A lone aspartate was the only acidic residue in a patch of methionine-rich loops on the target, a heavy metal RND transporter from Hyphomicrobiales (possibly just one domain of it). The binder facing this patch was a nanobody. Every structure and binding effect described here was computed, not measured.

Target sequence: MPVVTLSARRLSFSLAATALLVTAGVARADIKDYELQLVKAEVNSGDTVVAVRIVNKKTGAPVPDAVVFSKRLDMAPDNMASMVAPLEPAPAAEAGVYGFKTNISHPGRWQLSVAAKLQGETGTLQGRFVVKAVP

Starting nanobody: EVQLVESGGGLVQAGESLRLSCAASGSISGIYLVGWYRQPPGKQREGVAAISSNGYTGYAESVKGRFAISKANAKNTVYLQMNSLRPEDTAVYYCKVFSRRGDYWGQGTQVTVSS

Modelled complex:
């Protein structure tokens, strides 16, 4: 009964070390896992609020700690992007909602453009939305 | 059936002024905005200035402080006063009326600014 006694010493070595290194990088989320959504597609002209929502598409969770670093509301849909409405940050109505106080000078189609940085992510989350201002 | 007619274009030297007019041939009900657009040679038409029915105005950054839009409601006419003209203001200028019944365009008036 020839027993080739393979020493257990050789088996334990190589696989354990390699497996530990792989797990270090698994948790990173991708900017593509997130989404900007327009909160209301129609608003009144005059003093009003426009808002976007940031969510994690995989979990449905709101993203409450994004930094909106670029925002613009203009008449690009009517080829008059030079006509710009001012935007001032508004207090958050709920987690993941980013609102801006504005004054929309007249009815029509307006474009809301937003860019945000998310904590722990590289890259930029961007969106452009048509907002209809009604009388 | 209603026509918009632009007038007041022409050839001027840099630094001079022109006043464009946009008049309707009849009544347009439900107007909420009148805009001036321009199309420079070889470029797309771009918005220059607009005035809302309640008198709010907006301007392209490139013309702020030089151009002024106004209206004479009794004459159904909108004006664009263009001061300190530059060669890059050379374009065909169009007026556009936005109304609840639809949009109306004029046929355009040429503005040429020589250096």
């Amino acid at each position: 009964m020839p027993v080739v006694t393979l020493s257990a010493r050789r088996l334990s070595f190589s696989l354990a070390a390699t497996a530990l290194l792989v797990t270090a990088g698994v948790a990173r989320a991708d900017i593509k896992d997130y989404e900007l959504q327009l909160v209301k597609a129609e608003v009144n002209s005059g003093d009003t609020v426009v808002a976007v929502r940031i969510v994690n598409k995989k979990t449905g969770a709101p993203v409450p700690d994004a930094v909106v670093f670029s925002k613009r509301l203009d008449m690009a849909p009517d080829n008059m992007a030079s006509m710009v409405a001012p935007l001032e940050p508004a207090p958050a109505a709920e987690a993941g909602v980013y609102g801006f106080k504005t004054n929309i000078s007249h009815p029509g189609r307006w474009q809301l453009s937003v860019a945000a940085k998310l904590q722990g992510e590289t890259g930029t989350l961007q969106g452009r939305f048509v907002v209809k201002a009604v009388p | 059936e209603v026509q918009l007619v632009e007038s007041g274009g022409g050839l001027v030297q840099a630094g001079e002024s022109l006043r464009l007019s946009c008049a309707a041939s009849g009544s347009i009900s439900g107007i909420y905005l009148v805009g001036w657009y321009r199309q420079p040679p070889g470029k797309q038409r771009e918005g220059v200035a607009a005035i809302s029915s309640n008198g709010y105005t907006g301007y392209a950054e490139s013309v702020k402080g030089r151009f002024a839009i106004s209206k004479a409601n009794a004459k159904n006419t909108v004006y664009l006063q263009m001061n300190s003209l530059r060669p890059e203001d050379t374009a065909v200028y169009y007026c556009k009326v936005f109304s609840r019944r639809g949009d109306y365009w004029g046929q355009g008036t040429q503005v040429t600014v020589s250096s």

Residues are numbered sequentially along each chain, not by an antibody scheme. In the starting model, the binder's framework Y37 hydrogen-bonded to the backbone of that aspartate, D78, and lay against target N79 and M80, while binder G47 paired backbone to backbone with N79. From the binder's CDRs, Y32 rested on target P107, L33 on M75 and H106, A50 on M80 and M83, Y56 on S105, and F98 on D78. Each round applied script-chosen substitutions to the template, the best design so far.

Round 1 made G35P in CDR1, which scored below the template. The glycine had grazed target M80; proline pressed against it, and binder R100 settled onto target P135. The added contacts did not explain the loss, though proline may have strained the backbone.

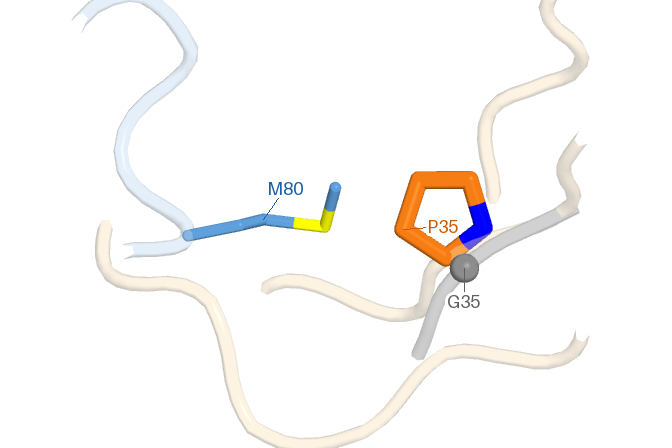
G35P beside target M80, with the old side chain in gray, the new one in orange and the target in blue. These views use one predicted model apiece and draw its polar contacts as dashes; the description keeps to bonds found in a majority of the models.

Round 2 combined A50R, S52G and F98W and came out far behind in the prediction. Binder A50 had sat against target M80 and M83, S52 near S105 and H106, and F98 against D78. The variant could not be placed reliably. A long, charged arginine might suit the methionines poorly, but its effect was not isolated.

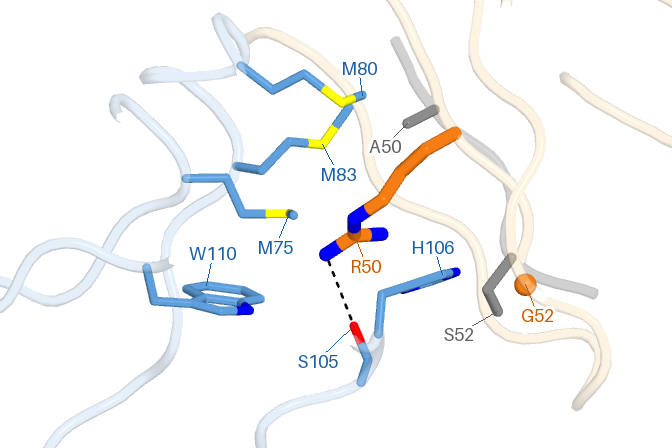
A50R and S52G with target M75, M80, M83, S105 and H106.

In round 3, G58K in CDR2 gave a much lower predicted affinity. The glycine had only brushed target M83, and with lysine the binding mode became uncertain, perhaps for lack of room.

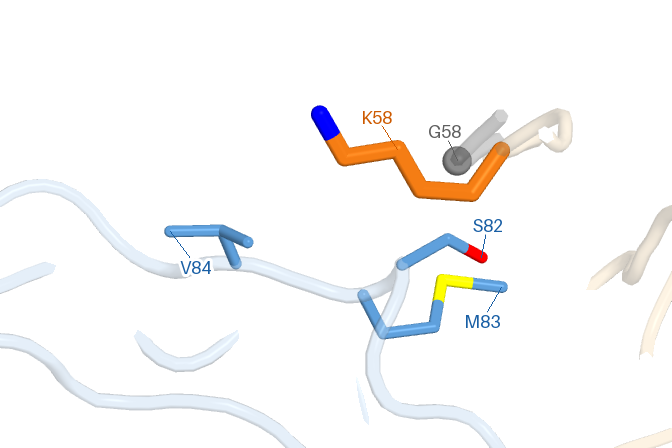
G58K with target S82, M83 and V84.

Round 4 brought Y56T, F98S and R100M, yielding a poorer predicted binder with no dependable placement. The old side chains had met target S105, D78 and, faintly, P135. Removing two aromatic rings plausibly cost packing surface, although the three effects could not be separated.

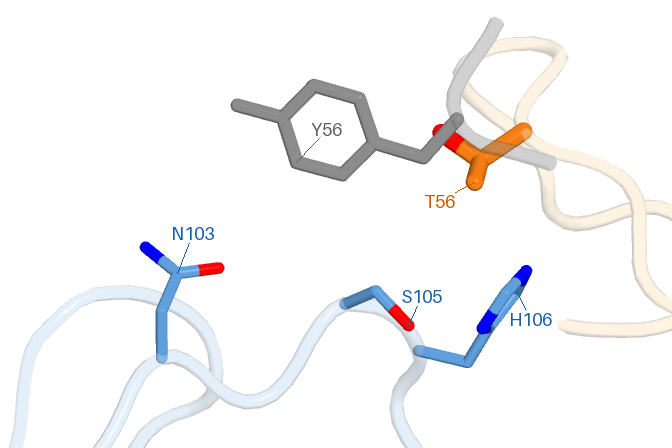
Y56T with target N103, S105 and H106.

G58Q, in round 5, scored far below the template. Glycine's light touch on target M83 again gave way to an unresolved interface. Since glutamine is neutral, lysine's charge was unlikely to be the whole problem in round 3.

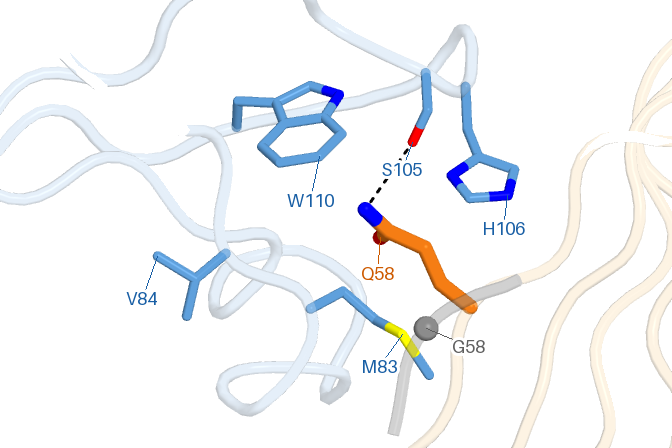
G58Q with target M83, V84, S105 and H106.

With Y32G, Y56R and G58S, round 6 fell far behind in the prediction. The binder gave up the rings that had covered target P107 and S105, along with the glycine near M83. No clear arrangement emerged, and any of the three could have contributed.

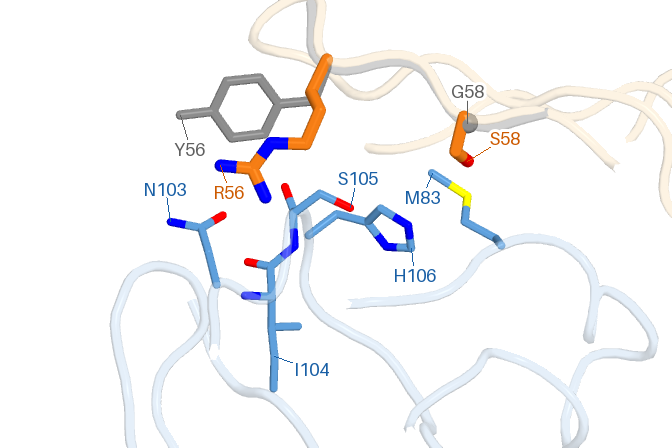
Y56R and G58S, overlaid on the template's pose, with target M83, S105 and H106.

Round 7 joined Y32F, G35A and F98Q, and predicted affinity was much lower. These positions had faced target P107, M80 and D78, and their new contacts were uncertain. Phenylalanine preserved the ring at 32, which cast some suspicion on the other two substitutions without settling the matter.

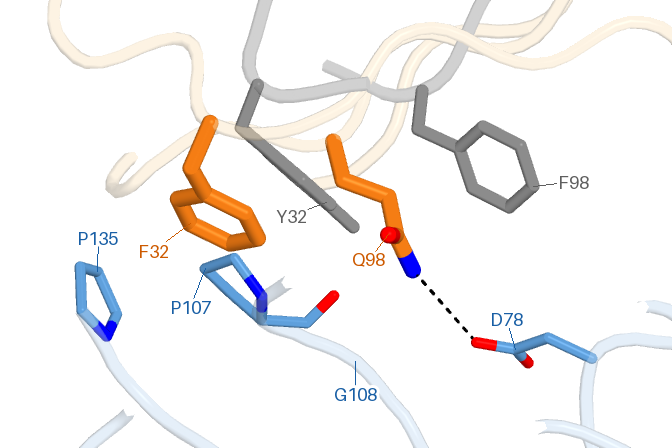
Y32F and F98Q with target D78, P107 and P135.

Round 8 tried I31Y in CDR1, which scored about level with the template and was not kept. Neither side chain made lasting contact with the target, so the ring apparently had nothing to engage.

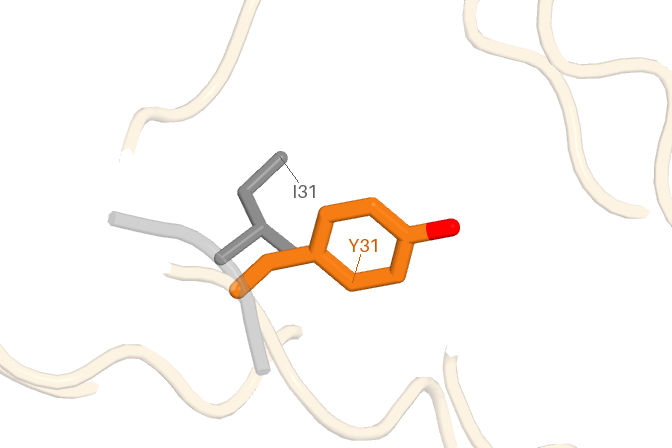
I31Y, with no target residue near enough to draw.

A50M made a far poorer predicted binder in round 9. Alanine's methyl group had fitted against target M80 and M83, whereas the variant had no settled position. Methionine is also hydrophobic, so size was the likelier obstacle.

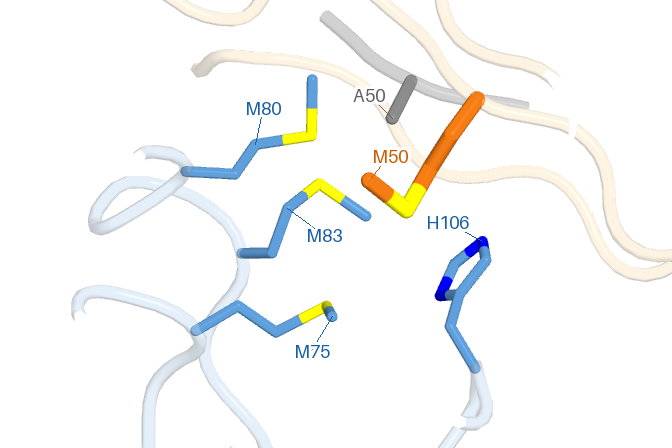
A50M with target M75, M80, M83 and H106.

Round 10 introduced Y59P in CDR2 and scored far below the template. The tyrosine had only skimmed target S82, so losing that contact hardly explained why the complex became uncertain. Proline, which lacks a backbone NH, may have disturbed the binder's local structure.

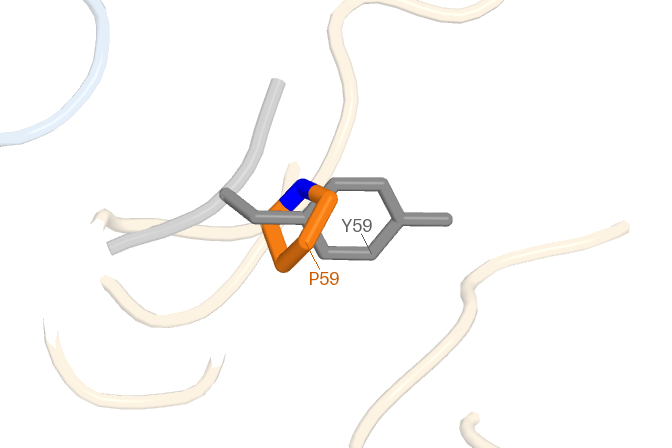
Y59P overlaid on the template's pose, with no target residue near enough to draw.

In round 11, Y32L, L33V and R100K together came out far behind in the prediction, without a trustworthy interface. Binder Y32 had covered target P107, L33 had reached M75 and H106, and R100 had grazed P135. The smaller replacements may have left gaps, but none was tested alone.

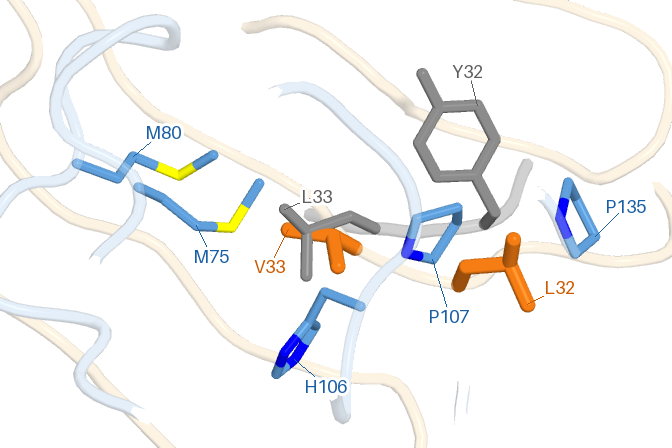
L33V and Y32L with target M75, M80, H106 and P107.

Predicted affinity was much lower for G58P in round 12. The slight contact with target M83 again gave way to an ill-defined complex. Three quite different single replacements had now fared alike, suggesting that the position needed glycine's small size or backbone freedom.

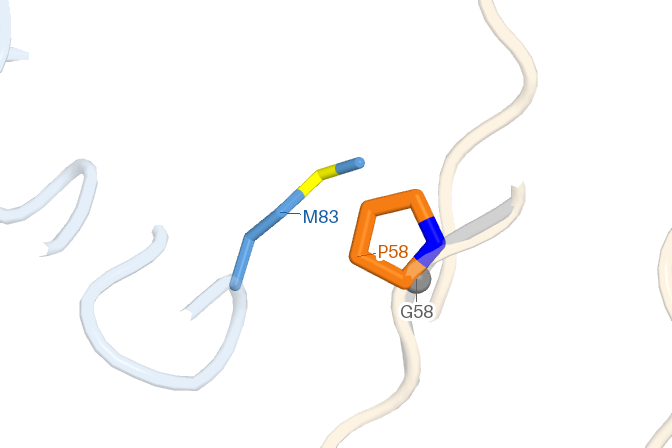
G58P, overlaid on the template's pose, with target M83.

Round 13 made S52Q, G58L and R100Y and scored far below the template. The old residues had lightly touched target S105 and H106, M83, and P135, respectively; the new ones could not be located with confidence. Losing G58 might have been enough, given the earlier rounds.

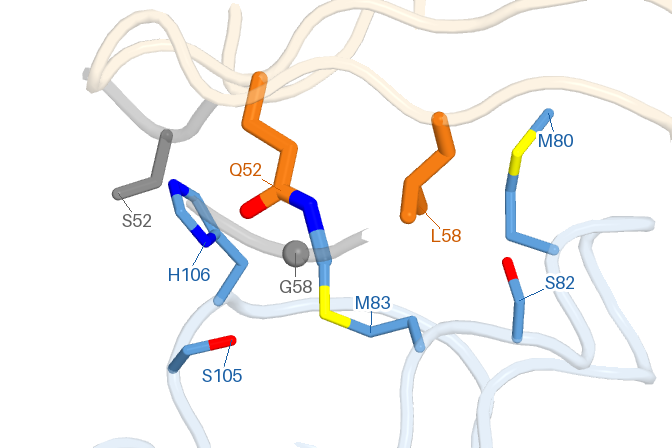
S52Q and G58L with target M80, S82, M83, S105 and H106.

Y32V, F98A and R100M gave a much poorer predicted binder in round 14. The rings on target P107 and D78 were gone, as was the arginine near P135, and the binder's orientation was unclear. Lost aromatic packing was a plausible cause.

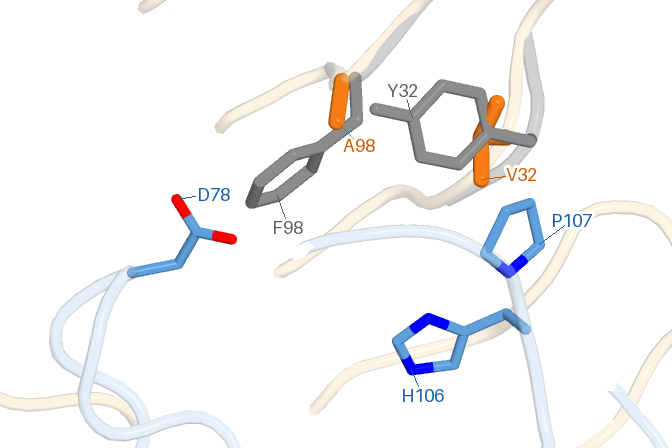
Y32V and F98A, overlaid on the template's pose, with target D78, H106 and P107.

Round 15 introduced Y59I, which scored far above the template and replaced it. Isoleucine merely skimmed target S82, just as tyrosine had, so the contacts did not explain the gain. Isoleucine favors an extended strand, and may have supported a local conformation that proline disrupted.

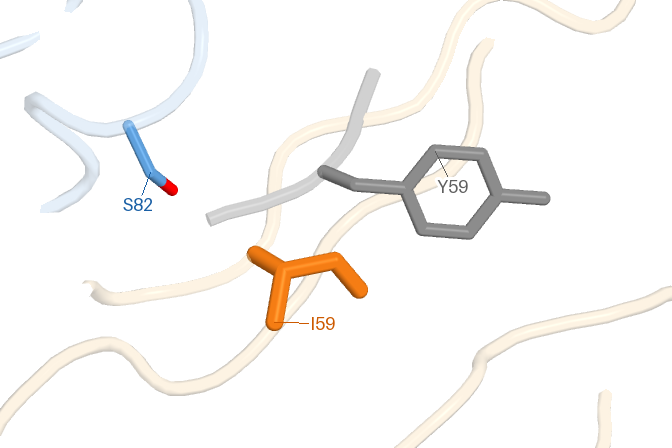
Y59I with target S82.

Round 16 added I28L, N54S and R100P, came out ahead in the prediction, and became the template. Binder position 28 made no persistent contact before or after, while 54 and 100 lost their faint contacts with target S105 and P135. Elsewhere, binder Y56 left S105 to lie against target M83 and hydrogen-bond to the backbone of V84, and binder A50 lost its packing with M83. The tyrosine's new role, using both ring and polar chemistry, may have supplied the gain, but no single substitution could be credited.

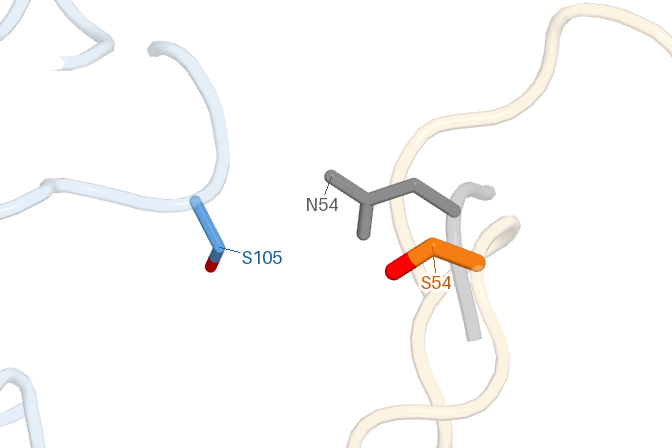
N54S with target S105.

Y56T alone, in round 17, left predicted affinity about the same and was not carried forward. Threonine lost the hydrogen bond to target V84 and only brushed M83. The tyrosine's contacts thus seemed dispensable on this template, which weakened them as an explanation for round 16.

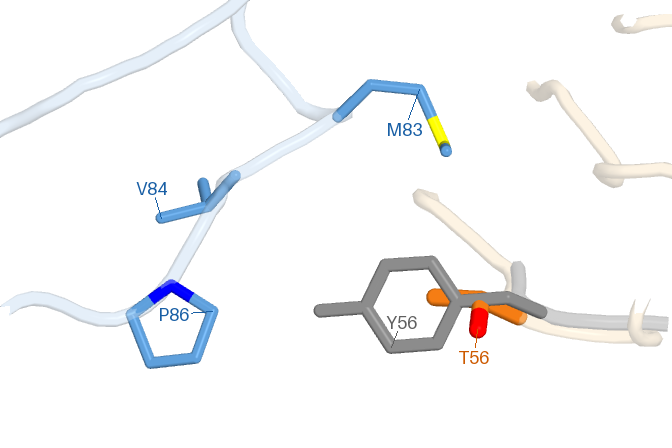
Y56T with target M83, V84 and P86.

Round 18 combined A50Y, S52V and F98I and scored far below the template. Binder A50 had rested on target M80, S52 had grazed M83, and F98 had covered M75 and D78; the variant's placement was unreliable. Crowding at 50 would fit the arginine and methionine results, though the other substitutions may have mattered too.

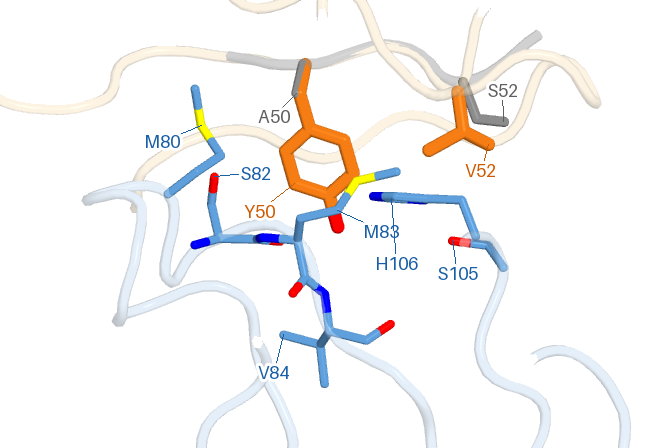
A50Y and S52V, overlaid on the template's pose, with target M80, M83, V84 and H106.

The best design overall was the round 16 template, carrying I28L, N54S, Y59I and R100P. It was a far better predicted binder than the starting nanobody, and its interface was modelled with confidence.

Final nanobody: EVQLVESGGGLVQAGESLRLSCAASGSLSGIYLVGWYRQPPGKQREGVAAISSSGYTGIAESVKGRFAISKANAKNTVYLQMNSLRPEDTAVYYCKVFSPRGDYWGQGTQVTVSS

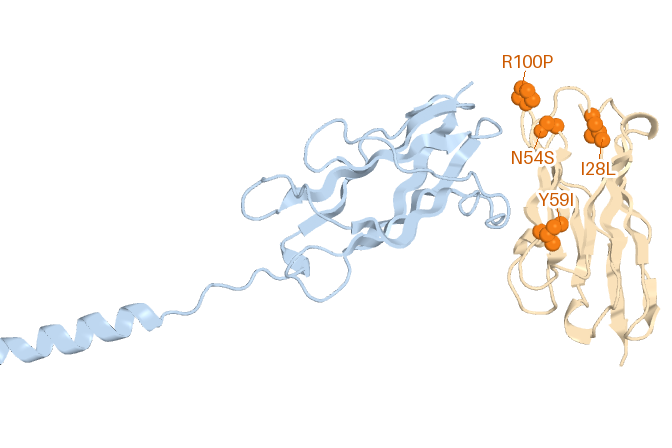
The whole final complex, with the target in pale blue, the binder in pale orange and the side chains that differ from the start as orange spheres.

Against this target, the predictions favored hydrophobic cover for the loops together with hydrogen bonds to their backbone. On the binder, that meant an aromatic Y32 on target H106 and P107, an aliphatic L33 among M75, M83 and H106, and an aromatic F98 on M75 and D78, although these three were only ever changed alongside other residues. Framework Y37 and G47, never varied, bonded to the backbone of target D78 and N79. The aspartate's charge was met by a salt bridge from binder K96, with the like-charged binder D103 close by; neither was tested.

The predictions also favored a small alanine at binder position 50 against target M80, glycine at 58, and isoleucine at 59, which gave the clearest single gain. Position 31 tolerated tyrosine, and 56 tolerated threonine in the final design. They disfavored bulk at 50, every replacement tried at 58, proline at 35 or 59, and combinations that stripped the ring from 32 or 98.